# Designing a binder against a PssE/Cps14G family glycosyltransferase

## The target and its binding face

The target is a PssE/Cps14G family glycosyltransferase from Bacteroidales, an enzyme of polysaccharide biosynthesis; the sequence used here may be only one domain of it. The structures and binding outcomes described below were all computed, not measured.

Target sequence: MIFITVGTQPQLFKRLFDEIVRLVENGTIMDDIVAQTGFNSVNSDKIKTFDFIPSQQLLEYVNKADLIVSHGGTGSIIPALKLGKKVIGIPRLSKFGEHINDHQMDLINQLSAEGFIIPIYDIKELGPKIIESINFVPKKFVSGQSEIISKISEFINNN

The binding face was built largely from helices. One, near the target's C-terminal end, offered a greasy strip including Ile148, Ile149, Ile152, Phe155 and Ile156. Beside it lay a more mixed region, with Thr74, Ile78, Lys82, Leu107, Gln110 and Glu114.

The binder was a minibinder of 89 residues folded into four helices.

Starting binder sequence: SPGQVERDLYLFVELAEDKSGETDSHFYFIKNSKDEADLGQNILNFLKFAYAVSIDKAKNSKDPRKREIGKYLIKQLKKYIDKVKRIMQ

Predicted structure:
Amino acid sequence: MIFITVGTQPQLFKRLFDEIVRLVENGTIMDDIVAQTGFNSVNSDKIKTFDFIPSQQLLEYVNKADLIVSHGGTGSIIPALKLGKKVIGIPRLSKFGEHINDHQMDLINQLSAEGFIIPIYDIKELGPKIIESINFVPKKFVSGQSEIISKISEFINNN
Amino acid sequence: SPGQVERDLYLFVELAEDKSGETDSHFYFIKNSKDEADLGQNILNFLKFAYAVSIDKAKNSKDPRKREIGKYLIKQLKKYIDKVKRIMQ
């Protein structure tokens, strides 16, 4: 099962859902698909959709998924990485009216450079990257809270 | 004091367990800061997030202990935000 999540932003992420529908309808993706769609409309009976779901239910779908396709939101990607899941990340971009800024690009760039996720920037990459994900081995995500808390404390106290 | 900042931040992590994904994202950016200016900005972003969460807990938590912890952390985090802003000037 592939789980798709796009957060709760009011801006549409139309290019993602148009491509998912295209790939499902032309038989490129044969996996069961569950999508948290937010404000988007998805016109396919081959995709199980929810507009908004509680965080506990979101985590249940993430845990069941073989692959997560996610926008560049912290609340979507980090929980999946903590569960050791494969994630394809696609940032919402201001040039497409998907977000007020391009900050999602920063998270996607950083996580992909460290080997945690598969990034896509051109939506046409989605199909090929889903196929490549079969052999992707993500780096294990460790939060390192004690190290980071110490680093913050040192910054505040030593300046 | 050095120990006080650490204790307050651990107290925040416990208070905001339901926000652990957002907390871990901020910590990821702090860990991977490119230089001192980036580190200062990422720490400031985290402290502002923690401040907003503490306000919400102080006002809206149904647990009176969490409301009191939220009130305490509002005061501490305001101090830390002001300190980091001065460091960054």

In the starting model, the binder's helix 2 spanned both regions, helix 1 lay along the greasy strip, and helices 3 and 4 covered its far end around the target's Phe155. Each candidate below was compared with the current lead, which at first was this starting design.

## The first turns of helix 2

The first candidate carried Thr23→Ile, near the start of the binder's helix 2. Once this swap was introduced, the binder was predicted to become neither tighter nor weaker, so the lead stayed as it was. Thr23 had no lasting contact with the target, and Ile23 found none. A greasier side chain probably gains little where it has no partner.

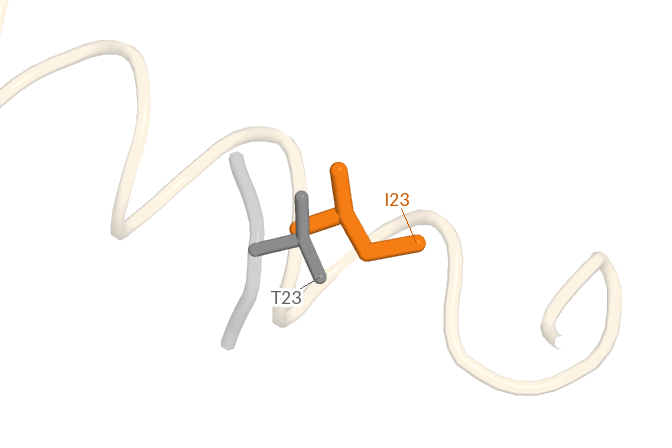
Close-up of Thr23→Ile, with the old side chain in gray and the new one in orange; no target residue, which would be blue, is close enough to be drawn. Here and below, any dashes link polar atoms that lie close in one sampled model; some don't hold up in repeat predictions, and the text doesn't count them.

Next came Gly21→Ala, also in helix 2. Predicted binding to the target after this swap was unchanged, tentatively, and the lead was kept. Gly21 had only grazed the target's Thr74 and Ile78, while Ala21 rested against the target's Pro79. Alanine adds just one methyl group, which may be too little to matter here.

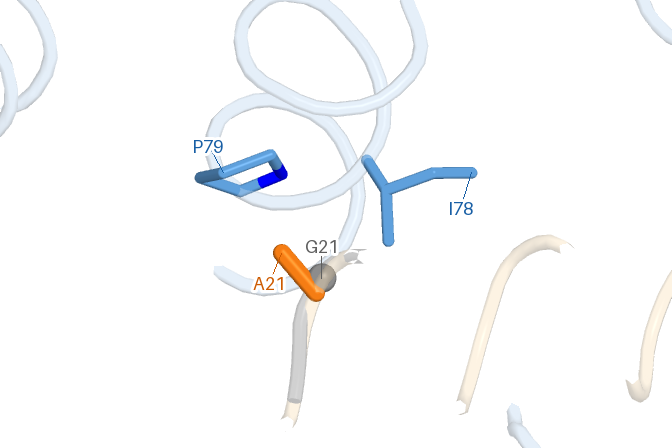
Close-up of Gly21→Ala, with the target's Ile78 and Pro79 drawn.

## From the N-terminus into helix 2

The next candidate joined Tyr10→Lys in helix 1 to Phe27→Tyr in helix 2. Edited this way, the binder was expected to hold the target just as strongly, and neither swap was carried forward. Tyr10 had sat against the target's Ser146 and Ile149; Lys10 kept only a glancing touch on Ile149. Tyr27 stayed against the target's Gln145 and Ile148 but lost Phe27's contact with Ile149. Elsewhere, the backbone of Pro2 gained a hydrogen bond to the target's Asn157. Gains and losses may have offset each other, but the pair cannot show what either swap did alone.

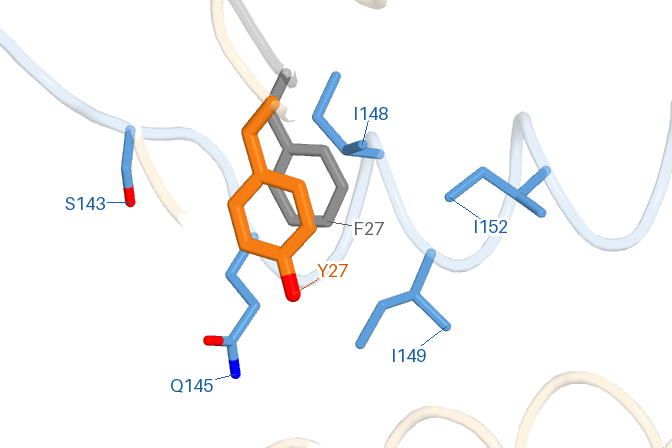
Close-up of Phe27→Tyr from the paired candidate, with the target's Ser143, Gln145, Ile148, Ile149 and Ile152 drawn.

Ser1→Tyr followed, at the binder's very first residue. Carrying it, the modelled complex appeared about as stable as the current lead, which stayed in place. Ser1 had brushed the target's Asn157, and Tyr1 settled against nothing on the target. A large aromatic ring probably offers little when it finds no surface to cover.

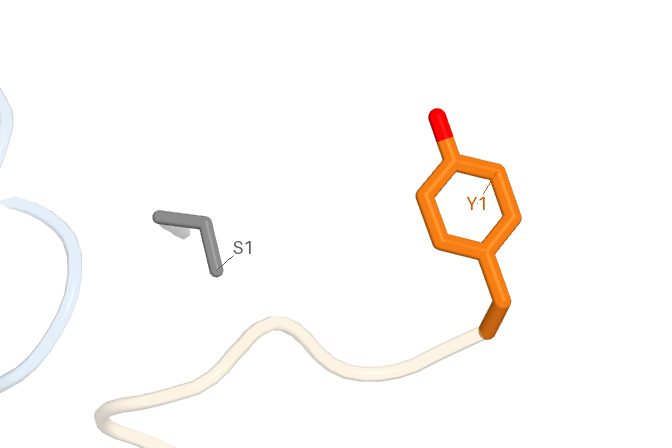
Close-up of Ser1→Tyr, with the old binder laid onto the new pose; no target residue is close enough to be drawn.

Then Ser25→Val + Tyr28→Leu changed two positions in helix 2. Once both were introduced, the binder was predicted to become tighter, and this candidate became the current lead. Ser25 had touched the target's Thr74; Val25 also reached the target's Ile78 and Leu107. Tyr28 had hydrogen-bonded through its side chain to the target's Glu114 and to the backbone of Gln110. Leu28 gave up those bonds but still packed against Gln110, Leu111 and Glu114. Nearby, Asn32 gained a hydrogen bond to the target's Glu114, and Asp24 now touched Phe141, while Lys31 came close to the target's Lys139, a pairing of like charges. Greasy side chains probably suit the target's Ile78 and Leu107 better than polar ones, though the swaps were never separated, so neither can take the credit.

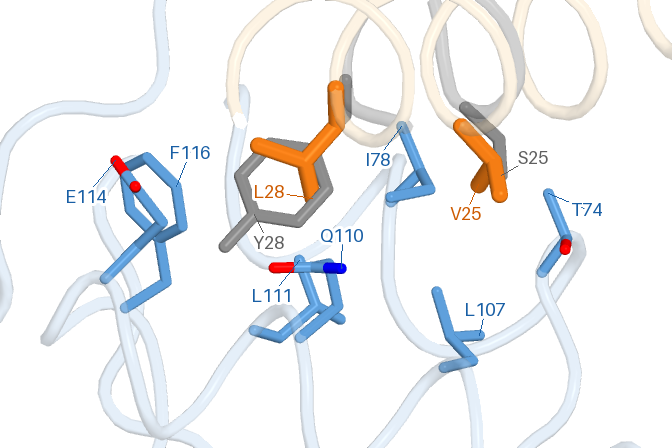
Close-up of Ser25→Val and Tyr28→Leu, with the target's Thr74, Ile78, Leu107, Gln110, Leu111, Glu114 and Phe116 drawn.

## Helices 3 and 4

Ile87→Val trimmed a side chain in helix 4. Predicted binding to the target after this swap was unchanged, tentatively, so the lead remained. Val87 kept the contacts Ile87 had made with the target's Phe155 and Asn159, although neighboring Val84 lost its contact with Ile156. Valine is only slightly smaller than isoleucine and equally greasy, which may be why little changed.

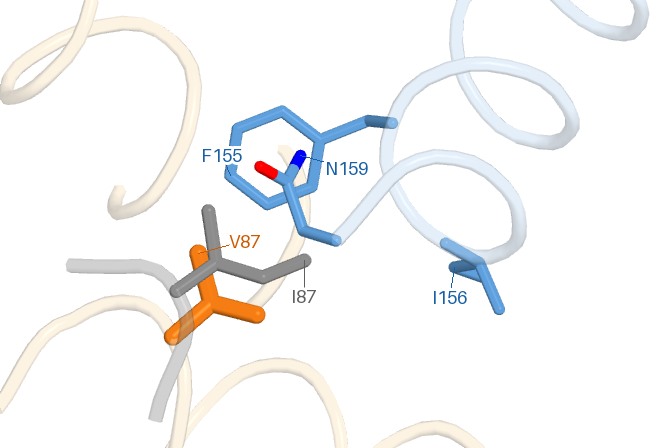
Close-up of Ile87→Val, with the target's Phe155, Ile156 and Asn159 drawn.

The following candidate combined Glu36→His in helix 3 with Ile87→Met in helix 4. With both swaps, the binder was expected to bind the target just as strongly, and the lead did not change. Glu36 had skimmed the target's Phe155, whereas His36 packed against it. Met87 kept Ile87's contact with Phe155 but not the one with Asn159. Phe27 gained a touch on the target's Ile152 as Val84 again lost Ile156. These small trades may have balanced, but the pair does not reveal each swap's share.

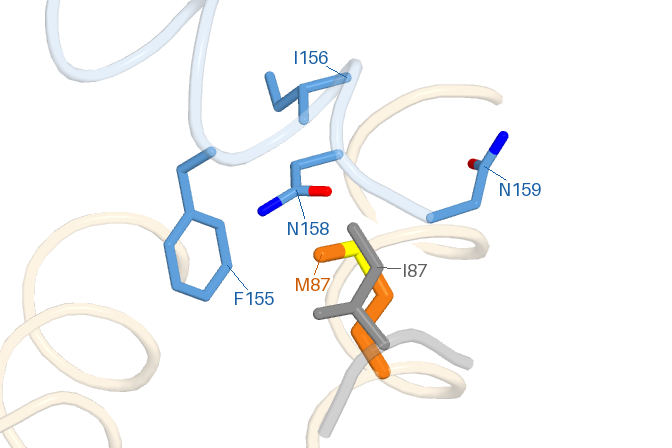
Close-up of Ile87→Met from the paired candidate, with the target's Phe155, Ile156, Asn158 and Asn159 drawn.

## Helix 1 beside the middle of helix 2

Tyr10→His returned to helix 1. Carrying it, the complex was modelled as about as stable as the current lead, and the swap was not kept. His10 still met the target's Ser146 and Ile149, as Tyr10 had. Around it, Glu6 gained a contact with Ser150, while Val13 lost Gln145 and Leu28 lost Glu114. Histidine is also a flat aromatic ring, which probably helped it hold the same place.

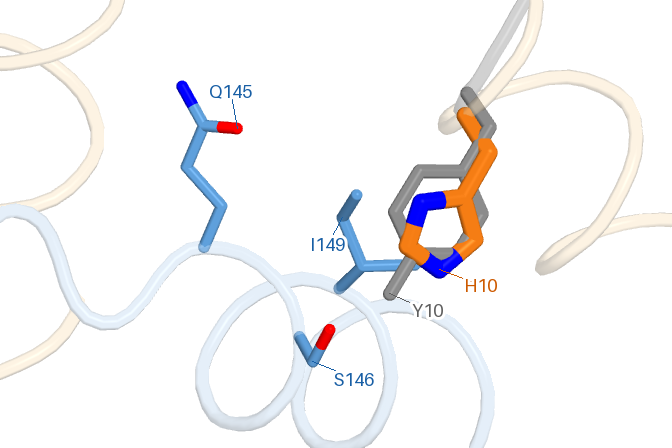
Close-up of Tyr10→His, with the target's Gln145, Ser146 and Ile149 drawn.

Asn32→Val came next, in helix 2. Once it was introduced, the binder was predicted to become far weaker, and the lead stood. Asn32 had hydrogen-bonded to the target's Gln110 and Glu114. The model could not place the valine version on the target with any confidence, so its contacts cannot be read. The likely reason is that valine's side chain cannot form hydrogen bonds, leaving those polar partners unanswered.

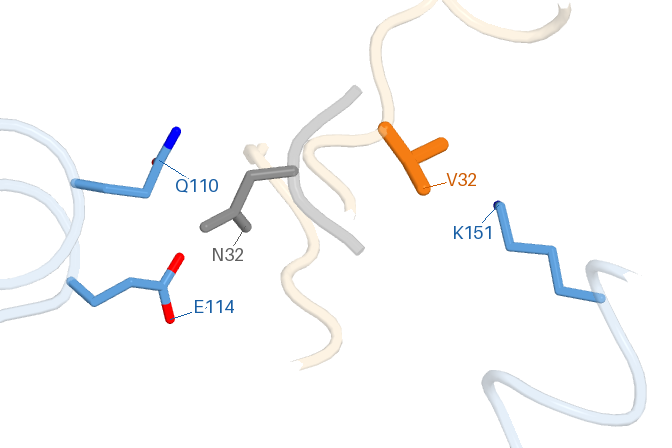
Close-up of Asn32→Val, with the variant laid onto the earlier design's pose and the target's Gln110, Glu114 and Lys151 drawn.

Phe29→Leu + Ile43→Met paired a swap in helix 2 with one in helix 3. Predicted binding to the target was reduced, tentatively, and neither swap was carried forward. Phe29 had packed against the target's Asp106 and Gln110; Leu29 only skimmed Gln110. Met43 kept Ile43's contacts with Ile152 and Phe155 and added Lys151. Meanwhile Val25 lost Thr74, and Leu28 traded Gln110 and Leu111 for Phe141. Losing the broad phenylalanine ring may have contributed, but the pair leaves the blame unassigned.

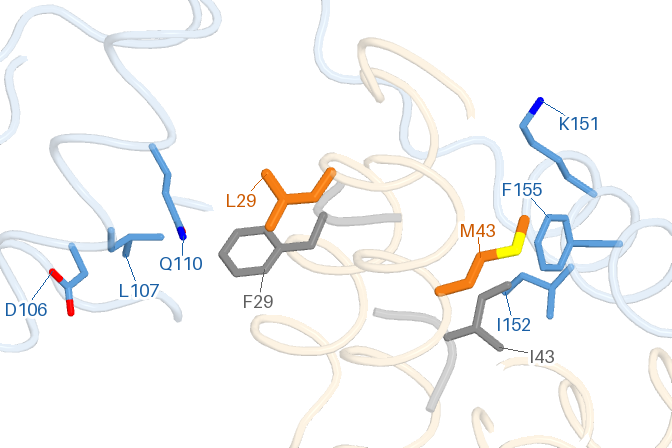
Close-up of Phe29→Leu and Ile43→Met, with the target's Asp106, Leu107, Gln110, Lys151, Ile152 and Phe155 drawn.

Ile30→Gly stripped a side chain from helix 2. Edited this way, the binder was expected to bind the target less strongly, so the lead was kept. Ile30 had nestled against the target's Ile148 and Ile152, while Gly30 merely grazed Ile148 and Lys151. Leu28 also lost its listed contacts with the target, although Asp24 gained a hydrogen bond to Ser143. Glycine has no side chain to cover the greasy strip, which probably explains the drop.

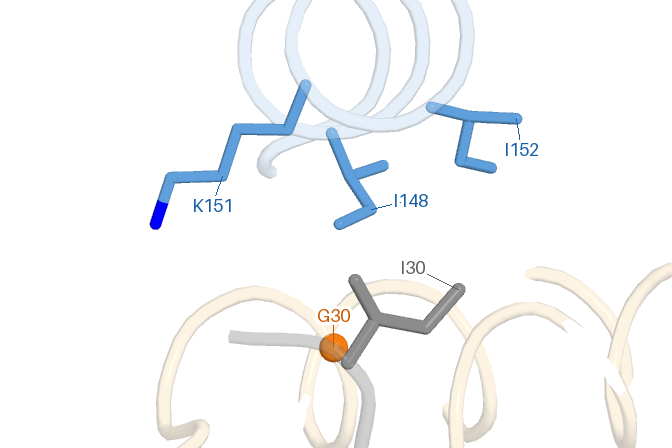
Close-up of Ile30→Gly, with the target's Ile148, Lys151 and Ile152 drawn.

Phe27→Tyr was then tried on its own in the current lead. Carrying it, the complex was predicted to be more stable than that lead, and it took over the role. Tyr27 hydrogen-bonded to the target's Gln145 and still packed against Gln145 and Ile148, though it lost Ile149. Tyr10 also let go of Ser146, and Lys31 of Ile148. The added hydroxyl probably suits polar Gln145 while the ring goes on covering Ile148.

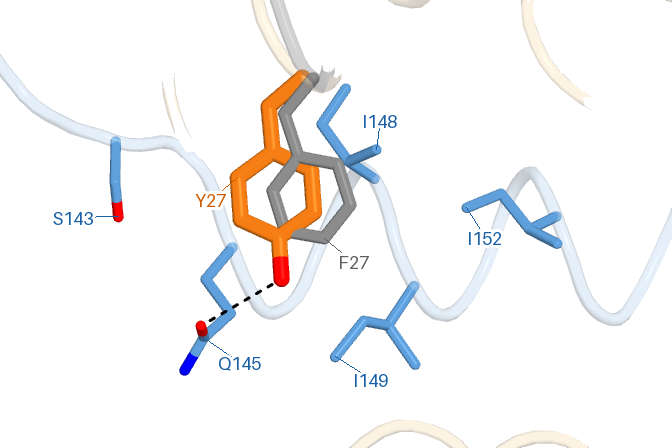
Close-up of Phe27→Tyr, with the target's Ser143, Gln145, Ile148, Ile149 and Ile152 drawn.

Tyr10→Lys + Val25→Glu changed helices 1 and 2 together. Once both were introduced, the binder was predicted to become weaker, and the lead was unchanged. Lys10 only brushed Ile149, where Tyr10 had packed against both Gln145 and Ile149 of the target. Glu25 gained a hydrogen bond to the target's Thr74 but lost Val25's contact with Ile78. Tyr27's hydrogen bond to Gln145 vanished too. Placing a charged group beside greasy Leu107 may be costly, but the swaps' effects cannot be separated.

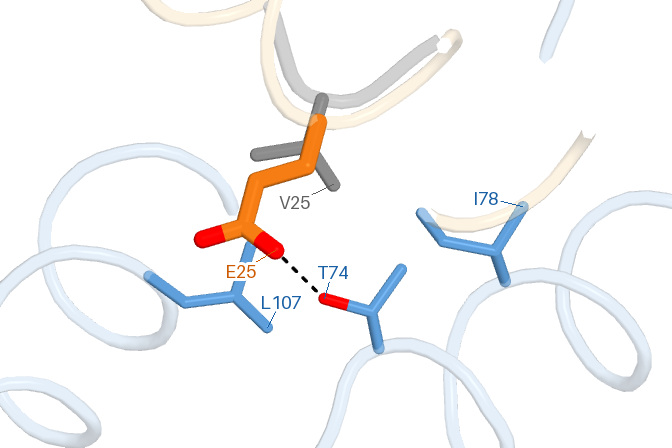
Close-up of Val25→Glu from the paired candidate, with the target's Thr74, Ile78 and Leu107 drawn.

## Helix 2's opening turns again

Gly21→Ala was tested again, now in the current lead. Predicted binding to the target improved, tentatively, and the swap was carried forward. Gly21 had only skimmed the target's Thr74 and Ile78; Ala21 packed against Ile78. The small greasy methyl group probably suits isoleucine, though the contacts do not fully explain why the same swap made no difference in the starting design.

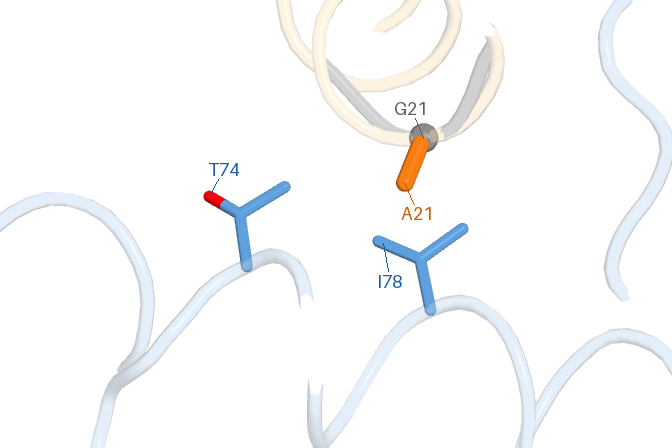
Close-up of Gly21→Ala in the later lead, with the target's Thr74 and Ile78 drawn.

Thr23→Ile also came back. Edited this way, the binder was expected to bind the target just as strongly, and the lead stayed put. As before, neither side chain held on to any target residue, so the greasier one probably had nothing to cover.

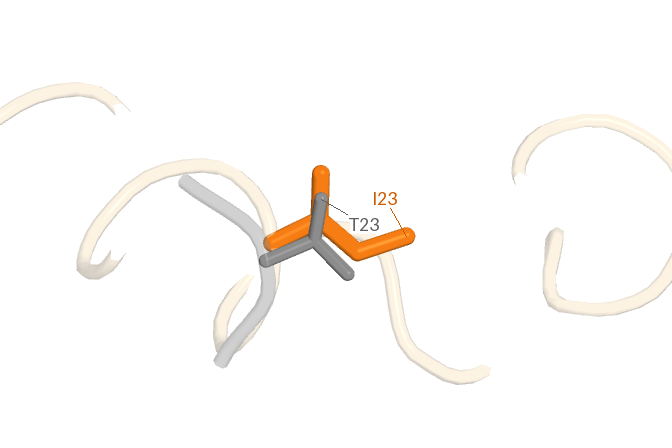
Close-up of Thr23→Ile in the later lead; no target residue is close enough to be drawn.

## Helix 3 and the acidic position of helix 2

Gly40→Ala filled in a glycine on helix 3. Carrying it, the complex was modelled as about as stable as the current lead, and the swap was left out. Gly40 had grazed the target's Phe155, while Ala40 packed against it. One methyl group may add too little to a ring that other binder residues already cover.

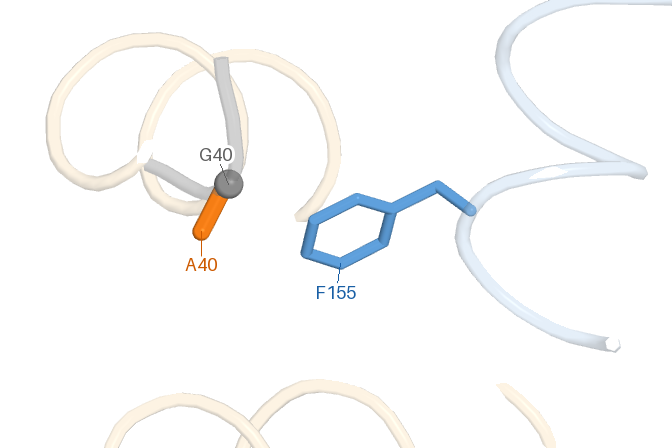
Close-up of Gly40→Ala, with the target's Phe155 drawn.

Asp24→Asn altered a charged position in helix 2. Once it was introduced, the binder was predicted to become far weaker, and the lead held. Asp24 had formed a salt bridge with the target's Lys82 and touched Phe141; Asn24 kept only the contact with Phe141. Asparagine is similar in size but carries no charge, so the lost attraction to Lys82 is the likely cause.

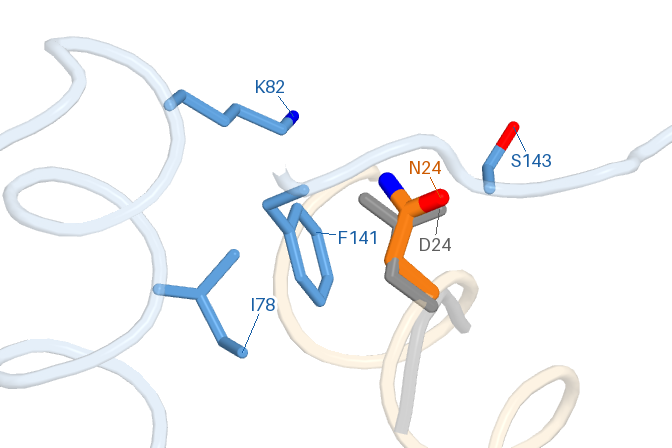
Close-up of Asp24→Asn, with the target's Ile78, Lys82, Phe141 and Ser143 drawn.

Gly40→Ala + Phe49→Trp put two swaps into helix 3. Predicted binding to the target was unchanged, tentatively, and neither was adopted. Ala40 again packed against the target's Phe155, while position 49 had no settled contact with the target before or after. A larger ring probably adds little at a position that does not meet the target.

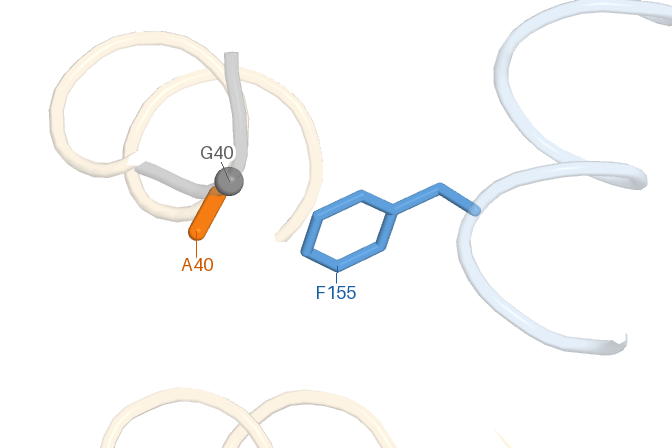
Close-up of Gly40→Ala from the paired candidate, with the target's Phe155 drawn.

The overall best design therefore carried Gly21→Ala, Ser25→Val, Phe27→Tyr and Tyr28→Leu, and its predicted binding was far stronger than that of the starting design.

Final binder sequence: SPGQVERDLYLFVELAEDKSAETDVHYLFIKNSKDEADLGQNILNFLKFAYAVSIDKAKNSKDPRKREIGKYLIKQLKKYIDKVKRIMQ

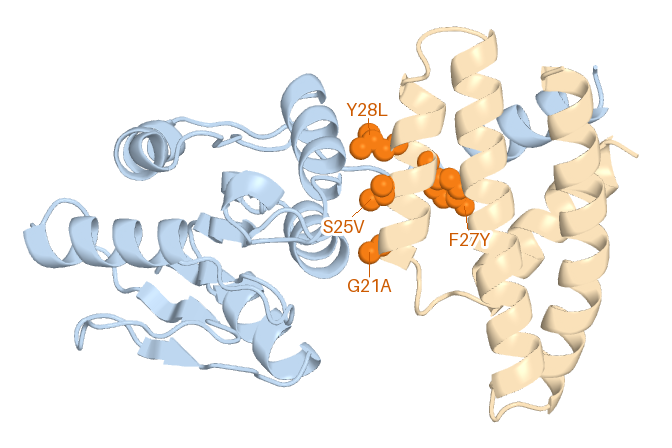
The whole final complex, with the target in pale blue, the binder in pale orange, and the side chains that differ from the start shown as orange spheres.

## What this target wants from a binder

The predictions favor a binder whose second helix carries most of the specific chemistry. Position 24 should be acidic, to face the target's Lys82; losing the charge alone was predicted to be very costly. Position 32 should keep a polar side chain that can hydrogen-bond near the target's Gln110 and Glu114, and valine should be avoided there.

Position 27 favors tyrosine, an aromatic ring with a hydroxyl group for Gln145. Position 30 needs a greasy side chain with real bulk against Ile148 and Ile152, not glycine. Alanine at position 21 was favored only in the later lead, so its value appears to depend on its surroundings.

Other lessons are less certain. Valine at 25 and leucine at 28 were favored as a pair, and glutamate at 25 fared worse only alongside lysine at 10. Phenylalanine at 29 is worth keeping, but its loss was tested only together with a change at 43. Position 10 tolerated histidine, while lysine there was never tested alone.

Some positions gave little return. Valine served as well as isoleucine at 87, and alanine made no clear difference at 40. Larger side chains at 1 and 23, which found no hold on the target, were not predicted to help. The broad advice is to match the target's charged and polar groups, cover its greasy strip, and spend changes where the binder actually meets it.